The target is a DUF3467 domain-containing protein from the FCB group of bacteria, and the sequence here may be just one domain of it. Its site spans a β-sheet with an exposed edge, a neighbouring loop and a long C-terminal tail.

Target sequence: MIKTPPRINVRPEDADGVYSNIALVSFSRAEFVLDFARQMPGVPSASLKARIILSPHRVKALVAALESQVKVYESKYGKLEDNDPQGAIGFQNPPGLPPAEE

Starting design, an 82-residue minibinder: GEVEVDLRGRDLEAEAPRIIEILARAIRENKASVLRLRGEAEKPDGRKVEGSVAVVLDPGFSDEQLSNILRYALERLAELLQ

A model of the two together, with the target as the first chain:
């Protein structure tokens, strides 16, 4: 007998989702951690709303899926503005820090 | 733009206030929308642990909000290196 795959169940407390305006991505060799936080006007600190832990392989697939969905969205509704047109600025020894000790 | 900073070899806890000040200045001067930090720690047995943190930034953050977000990012990096 072929077993039916389980469905994704959406609990009532999860159905509305959470608002986030801060995204932080971190990784070590074993995993990625995505932190989604909310910064309220007039409050100096933010509140963590969700922490998602994914294997590196899963994150690579997520990035591809996100890129694909953004391209479909843009084809239907117009190009999203990119207010960061170029480029990375790297600091090996940031100005004003002493040289790293061995 | 993106600001990318290599913090390998740094004592993140001891240097945090100075690092935050420098990062905040670099972010504002470059109007960065993403900050990326790299770190590395060598354990007593010689094993090296690496970590990386990226933050999506909002130009509407106040200086205090930006500093707090940068502190959180450094704390996350320090946790990855433990």
């Amino acid at each position: 007998m072929i077993k039916t795959p389980p469905r994704i169940n959406v609990r009532p407390e999860d159905a509305d989702g959470v608002y986030s305006n801060i995204a932080l991505v971190s990784f070590s060799r074993a995993e990625f951690v995505l932190d989604f936080a909310r910064q309220m006007p007039g409050v100096p600190s933010a509140s963590l709303k969700a922490r998602i832990i994914l294997s590196p392989h899963r994150v690579k697939a997520l990035v591809a899926a996100l890129e694909s969905q953004v391209k479909v969205y843009e084809s239907k509704y117009g190009k999203l503005e990119d207010n960061d047109p170029q480029g990375a600025i790297g600091f090996q020894n940031p100005p004003g820090l002493p040289p790293a000790e061995e | 733009g993106e600001v990318e900073v290599d913090l390998r070899g740094r004592d993140l806890e001891a240097e945090a206030p100075r690092i935050i000040e420098i990062l905040a200045r670099a972010i504002r001067e470059n109007k960065a929308s993403v900050l990326r930090l790299r770190g590395e720690a060598e354990k007593p047995d010689g094993r090296k642990v690496e970590g990386s943190v990226a933050v999506v930034l909002d130009p509407g953050f106040s200086d205090e909000q930006l500093s707090n977000i940068l502190r959180y990012a450094l704390e996350r990096l320090a946790e990855l290196l433990q």

At the outset, the binder's third strand pairs with target A23 to F27, its second helix lies across the sheet and the loop around P44, and its first strand and first helix meet the tail. All structures and binding changes here are computed, reflecting how a structure prediction rates each variant's interface, and none is measured. Swaps are always in the binder, and each mutant is built on and compared with the reference, the best design so far.

## Mutant 1

G1N with Q65N gives a poorer predicted binder. Q65, on the second helix, rests against target Q39 and P44 and hydrogen-bonds to the V43 backbone. Asparagine, one carbon shorter, keeps only Q39. Position 1 also loses its backbone bond to target D84, so either swap could be responsible.

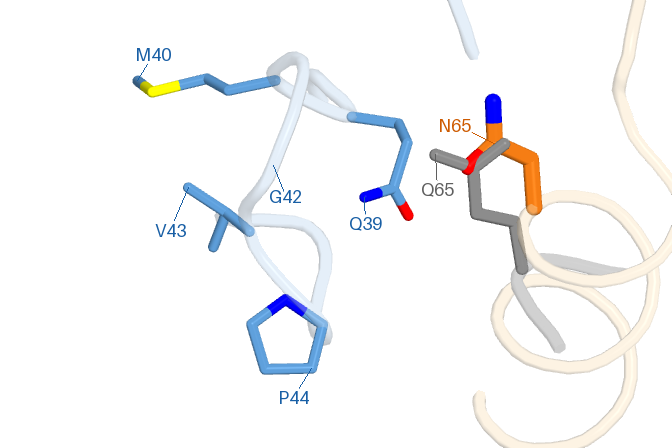
Q65N beside target Q39, M40 and G42 to P44, with the old side chain gray, the new one orange and target residues blue. The close-ups each come from a single predicted structure, whose polar contacts are dashed; the text counts only contacts that most of the models share.

## Mutant 2

Predicted affinity is lower with D6A, R18Y and A54I. On the first helix, R18 bonds to the backbone of target G96 and leans on L97, whereas tyrosine only grazes L97. A6 and I54 preserve their backbone pairing with the target. Losing arginine's hold on the tail is one plausible cost.

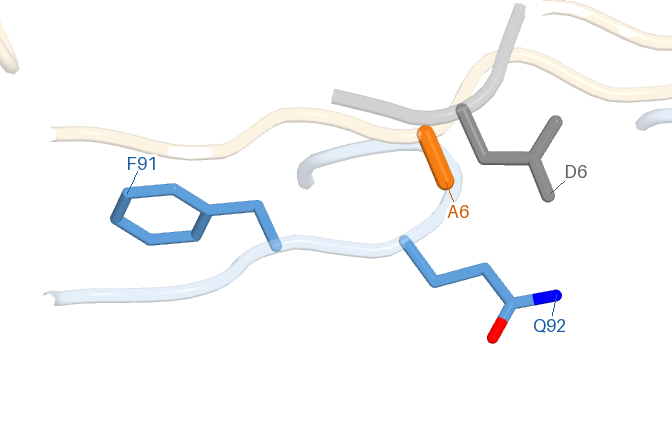
D6A with target F91 and Q92.

## Mutant 3

E4R and R8Q leave predicted affinity about the same, so the reference stands. Position 4 pairs with target I89 and F91 through its backbone, which may be why a charge reversal is tolerated. Q8 adds a backbone bond to target N93, with no net benefit.

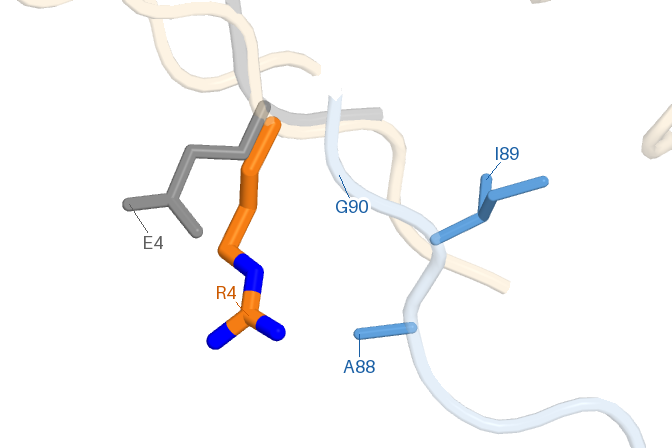
E4R with target A88, I89 and G90.

## Mutant 4

The combination E42T, G60R and A78I is expected to enhance affinity, and becomes the reference. These positions, in the second strand, a loop and the second helix, have no steady target contact before or after. Some contacts with the tail rearrange, but they offer no clear explanation for the gain.

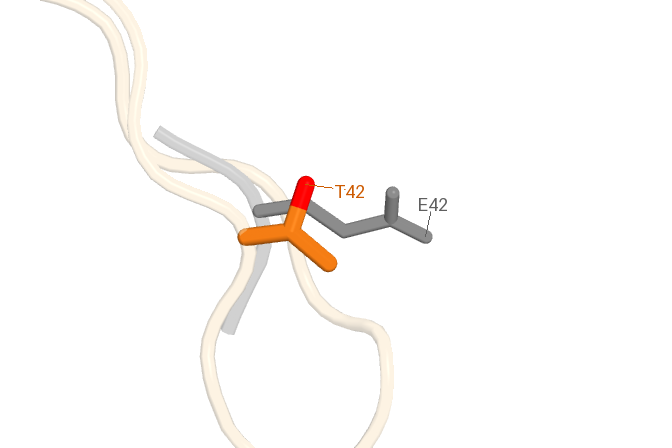
E42T, with no target residue close enough to draw.

## Mutant 5

With I22E and S33N, the design comes out ahead in the prediction, and both swaps carry forward. Binder I22 sits against target P94, G96 and L97, and glutamate gives up that hydrophobic patch. Binder position 33 still only brushes target N83. The pose shifts and the first strand sheds tail contacts, suggesting that this grip on the tail is dispensable.

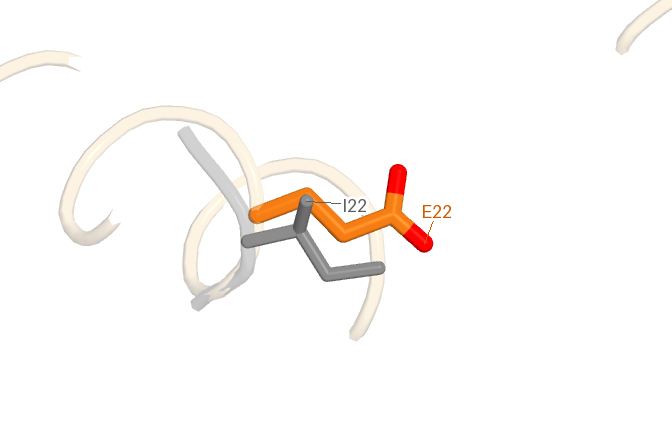
I22E, with the old binder overlaid on the new pose and no target residue near enough to show.

## Mutant 6

N33L, S52W and R76Y are predicted to weaken binding sharply. In the reference, S52 touches target F27, while R76 on the second helix lies against target L24 and hydrogen-bonds to S26. Two large aromatics might crowd the sheet, but the model cannot place this mutant reliably, so its contacts are unknown.

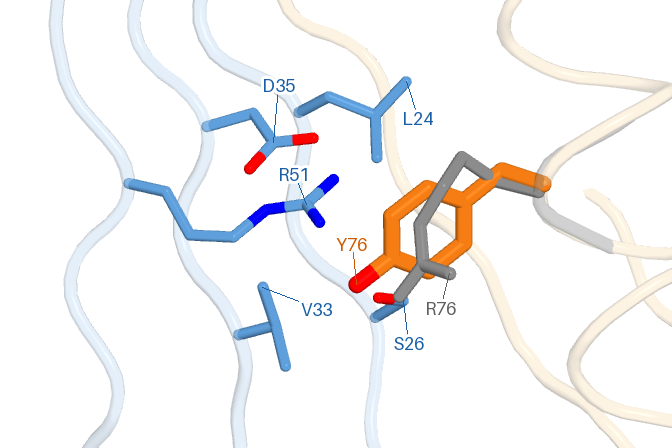
R76Y overlaid on the earlier design's pose, with target L24, S26, V33, D35 and R51.

## Mutant 7

Predicted affinity is far lower for V56Y, Q65N and R76I. Again there is no trustworthy pose. All three original residues work at the interface: V56 pairs with target A23, Q65 bonds to the M40 and V43 backbone, and R76 bonds to S26. The damage cannot be divided among them.

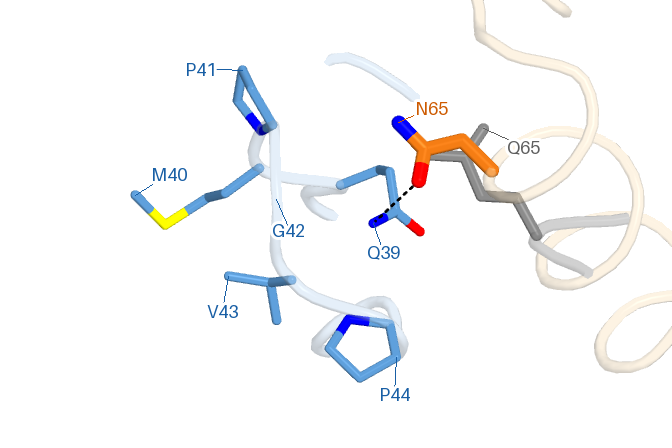
Q65N with the target loop from Q39 to P44.

## Mutant 8

A54K plus E64D makes a much poorer predicted binder. K54 keeps the backbone pairing with target V25 but brings a long, charged side chain to the strand junction. E64, on the second helix, rests on target P44, which the shorter aspartate hardly reaches. New contacts with target S26 and F27 do not compensate.

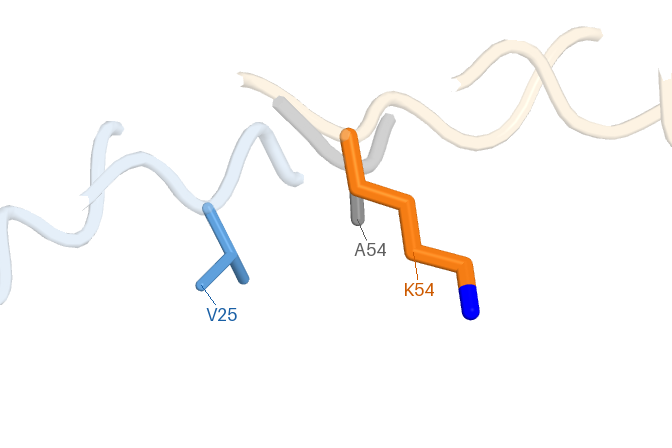
A54K next to target V25.

## Mutant 9

A54Y and R76I together are expected to reduce affinity. Y54 still pairs with target V25, but I76 cannot hydrogen-bond to S26 and only skims the sheet. Removing arginine's positive charge from beside target R51 might sound helpful, yet the pair of swaps brings no gain.

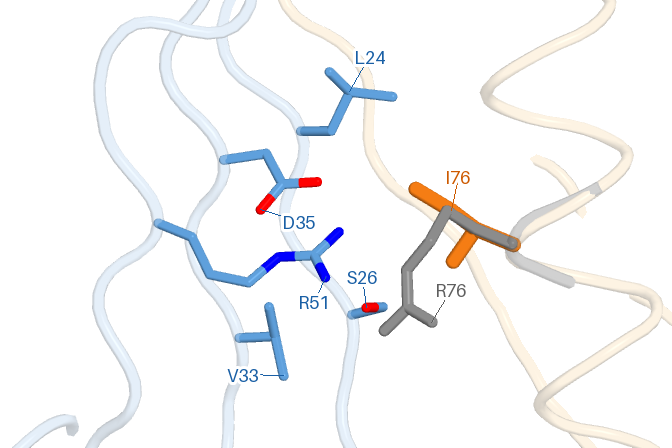
R76I with target L24, S26, V33, D35 and R51.

## Mutant 10

The mutant carrying F61Y and A73S comes out behind in the prediction. Tyrosine keeps the contacts that loop residue F61 makes with target I22 and Q39, and position 73 remains at the fringe of target L24. Both swaps add a hydroxyl near hydrophobic surface and the pose shifts, but the contacts do not explain the loss.

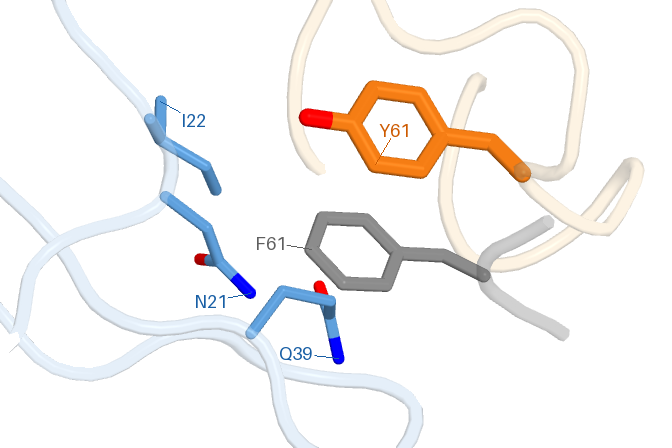
F61Y with target N21, I22 and Q39.

## Mutant 11

L57S, D58S and N68H are predicted to weaken binding. H68 retains asparagine's bond to the target P44 backbone, and adds packing there and a bond to S45. S57 loses only a glancing contact with target N21, and position 58 has no steady partner either way. The cost may lie in the binder's own loop, where two serines could loosen the structure.

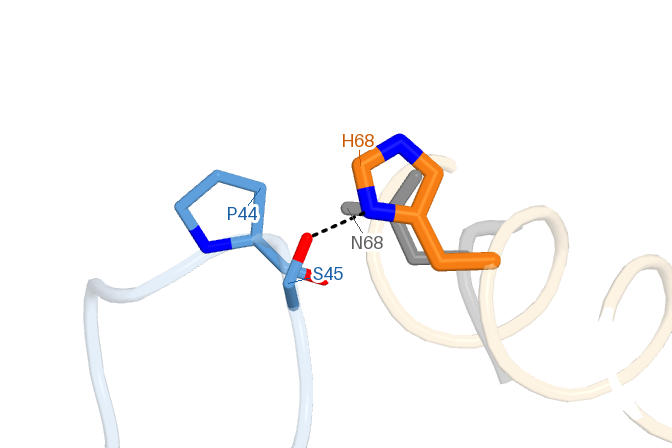
N68H with target P44 and S45.

## Mutant 12

N30F, P59N and E64S leave predicted affinity much lower. F30 just reaches target E102, and position 59 stays marginal to N83. Serine at 64 lets go of target P44, echoing the shortening in mutant 8, though removing P59 could also make the binder's loop floppier.

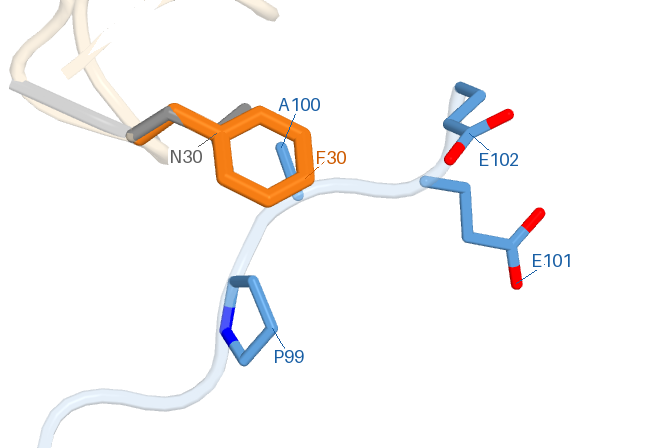
N30F with target P99 to E102, the old binder overlaid on the new pose.

## Mutant 13

D58E, F61M and R76F are expected to reduce affinity greatly. E58 gains a hydrogen bond to target N21 and contact with I22, but M61 loses I22. F76 settles against target S26 and V33 without arginine's hydrogen bond. The new packing apparently cannot replace what the original side chains supply.

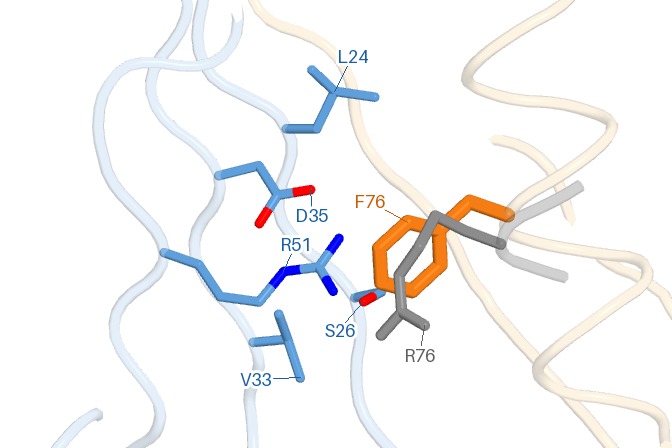
R76F with target L24, S26, V33, D35 and R51.

## Mutant 14

Swapping in G1D and Y72F yields a poorer predicted binder. Y72, on the second helix, lies on target L24 and hydrogen-bonds to D35 and R51. Phenylalanine keeps L24 but lacks the hydroxyl for those bonds. Position 1 is peripheral before and after, so the hydroxyl is the likelier cause, even though R76 gains a salt bridge to target D35.

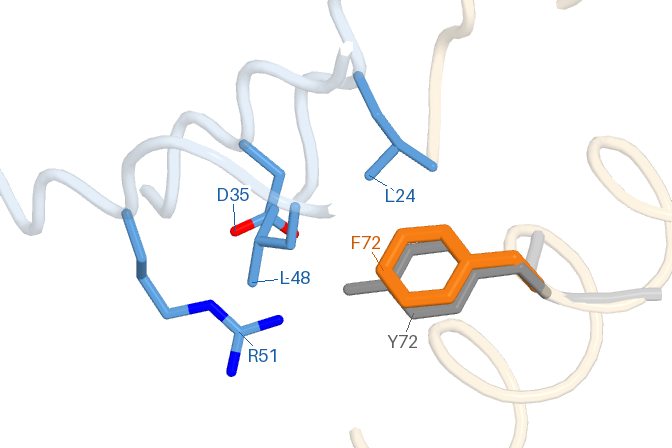
Y72F with target L24, D35, L48 and R51.

## Mutant 15

Predicted affinity is lower with N30K, F61T and Y72D. Position 30 makes no steady contact either way. T61 drops target I22 and Q39, while D72 loses the bonds to D35 and R51 and scarcely meets L24. Both replacements seem too short to span the gaps that the rings fill.

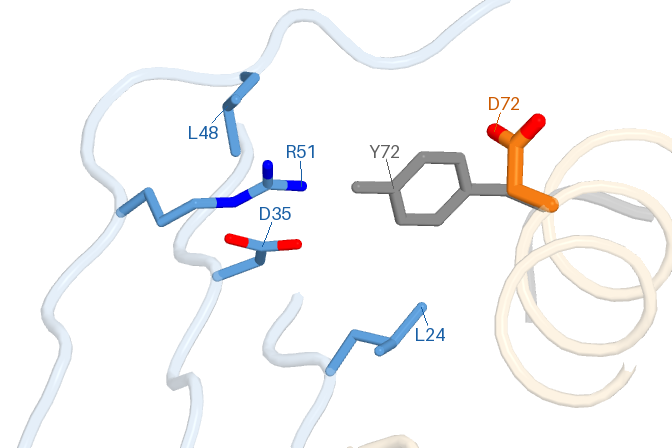
Y72D with target L24, D35, L48 and R51.

## Mutant 16

N30D, K31R and F61Y come out far behind in the prediction. Positions 30 and 31 make little or no target contact. This time Y61 bonds to the target N21 backbone and leaves I22 and Q39, while Q65 loses M40, V43 and P44. That looser hold on the target loop may account for the drop.

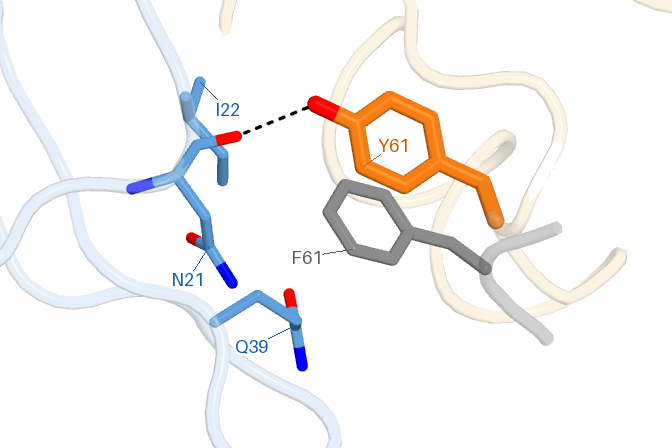
F61Y with target N21, I22 and Q39.

## Mutant 17

R60E, N68I and R76K are predicted to weaken binding severely. E60 loses arginine's contact with target P85 and puts a negative charge near an acidic stretch of tail. I68 trades the bond to the P44 backbone for packing, and Q65 slips off V43 and P44. K76 keeps the charge near target R51 but not the bond to S26, hinting that charge alone is not enough.

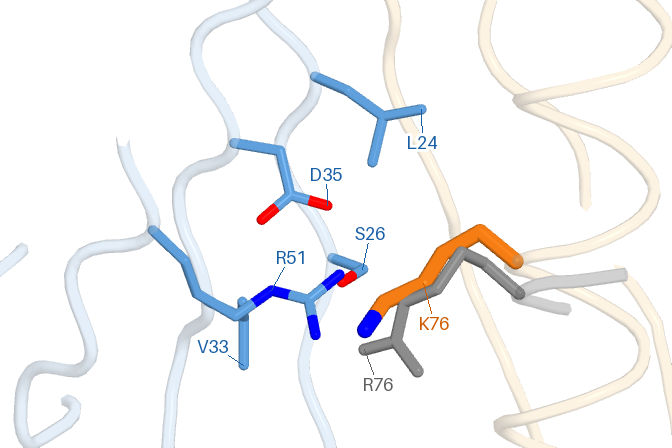
R76K with target L24, S26, V33, D35 and R51.

## Mutant 18

E13P, A24V and D63S give a better predicted binder, and all three are kept. None of these positions, in a loop and the two helices, holds a steady target contact before or after. Elsewhere, N33 gains a bond to the target D82 backbone and R60 meets A88, while S52 leaves F27. The effect is presumably indirect, and no single swap can be credited.

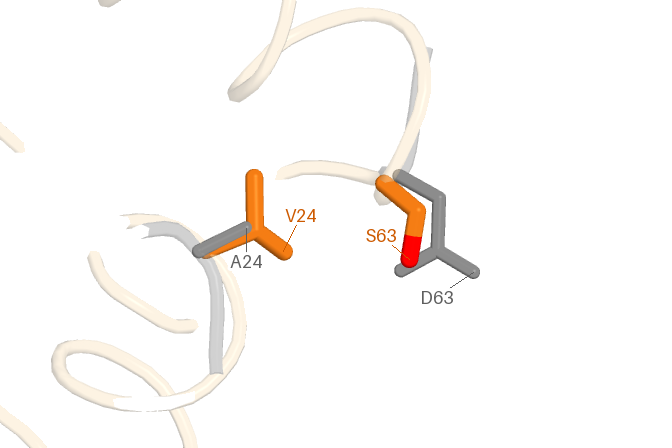
D63S and A24V, with the old binder overlaid on the new pose and no target residue close enough to draw.

## What this target wants

Mutant 18 is the best design overall, with a confidently modelled interface and far higher predicted affinity than the start. It combines E13P, I22E, A24V, S33N, E42T, G60R, D63S and A78I.

Final sequence: GEVEVDLRGRDLPAEAPRIIEELVRAIRENKANVLRLRGEATKPDGRKVEGSVAVVLDPRFSSEQLSNILRYALERLIELLQ

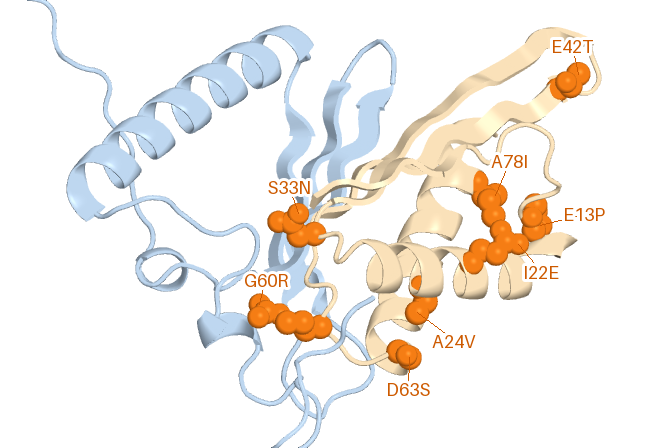
The whole final complex, target pale blue and binder pale orange, with side chains that differ from the start as orange spheres.

Since the swaps come in groups, preferences at single positions are inferences. The predictions favor a binder strand that pairs with target A23 and V25 through V56 and a small A54, while V53 and V55 cover target L24. Beside it, they favor hydrophobic F61 and I69 against target I22, a tyrosine at 72 whose hydroxyl reaches target D35 and R51, and an arginine at 76 bonding to S26. The target loop seems to want reach and backbone hydrogen bonds, supplied by binder E64 at P44, Q65 at M40 and V43, and N68 at P44. Polar N33 and R60 engage the target backbone at D82 and D84, whereas hydrophobic packing on the far end of the tail appears unnecessary.

The predictions argue against bulk at 54, shorter side chains at 64 and 65, and replacing F61, N68, Y72 or R76, even with close relatives. They favor preserving that core and varying the positions around it, without assuming that extra contacts mean a better design.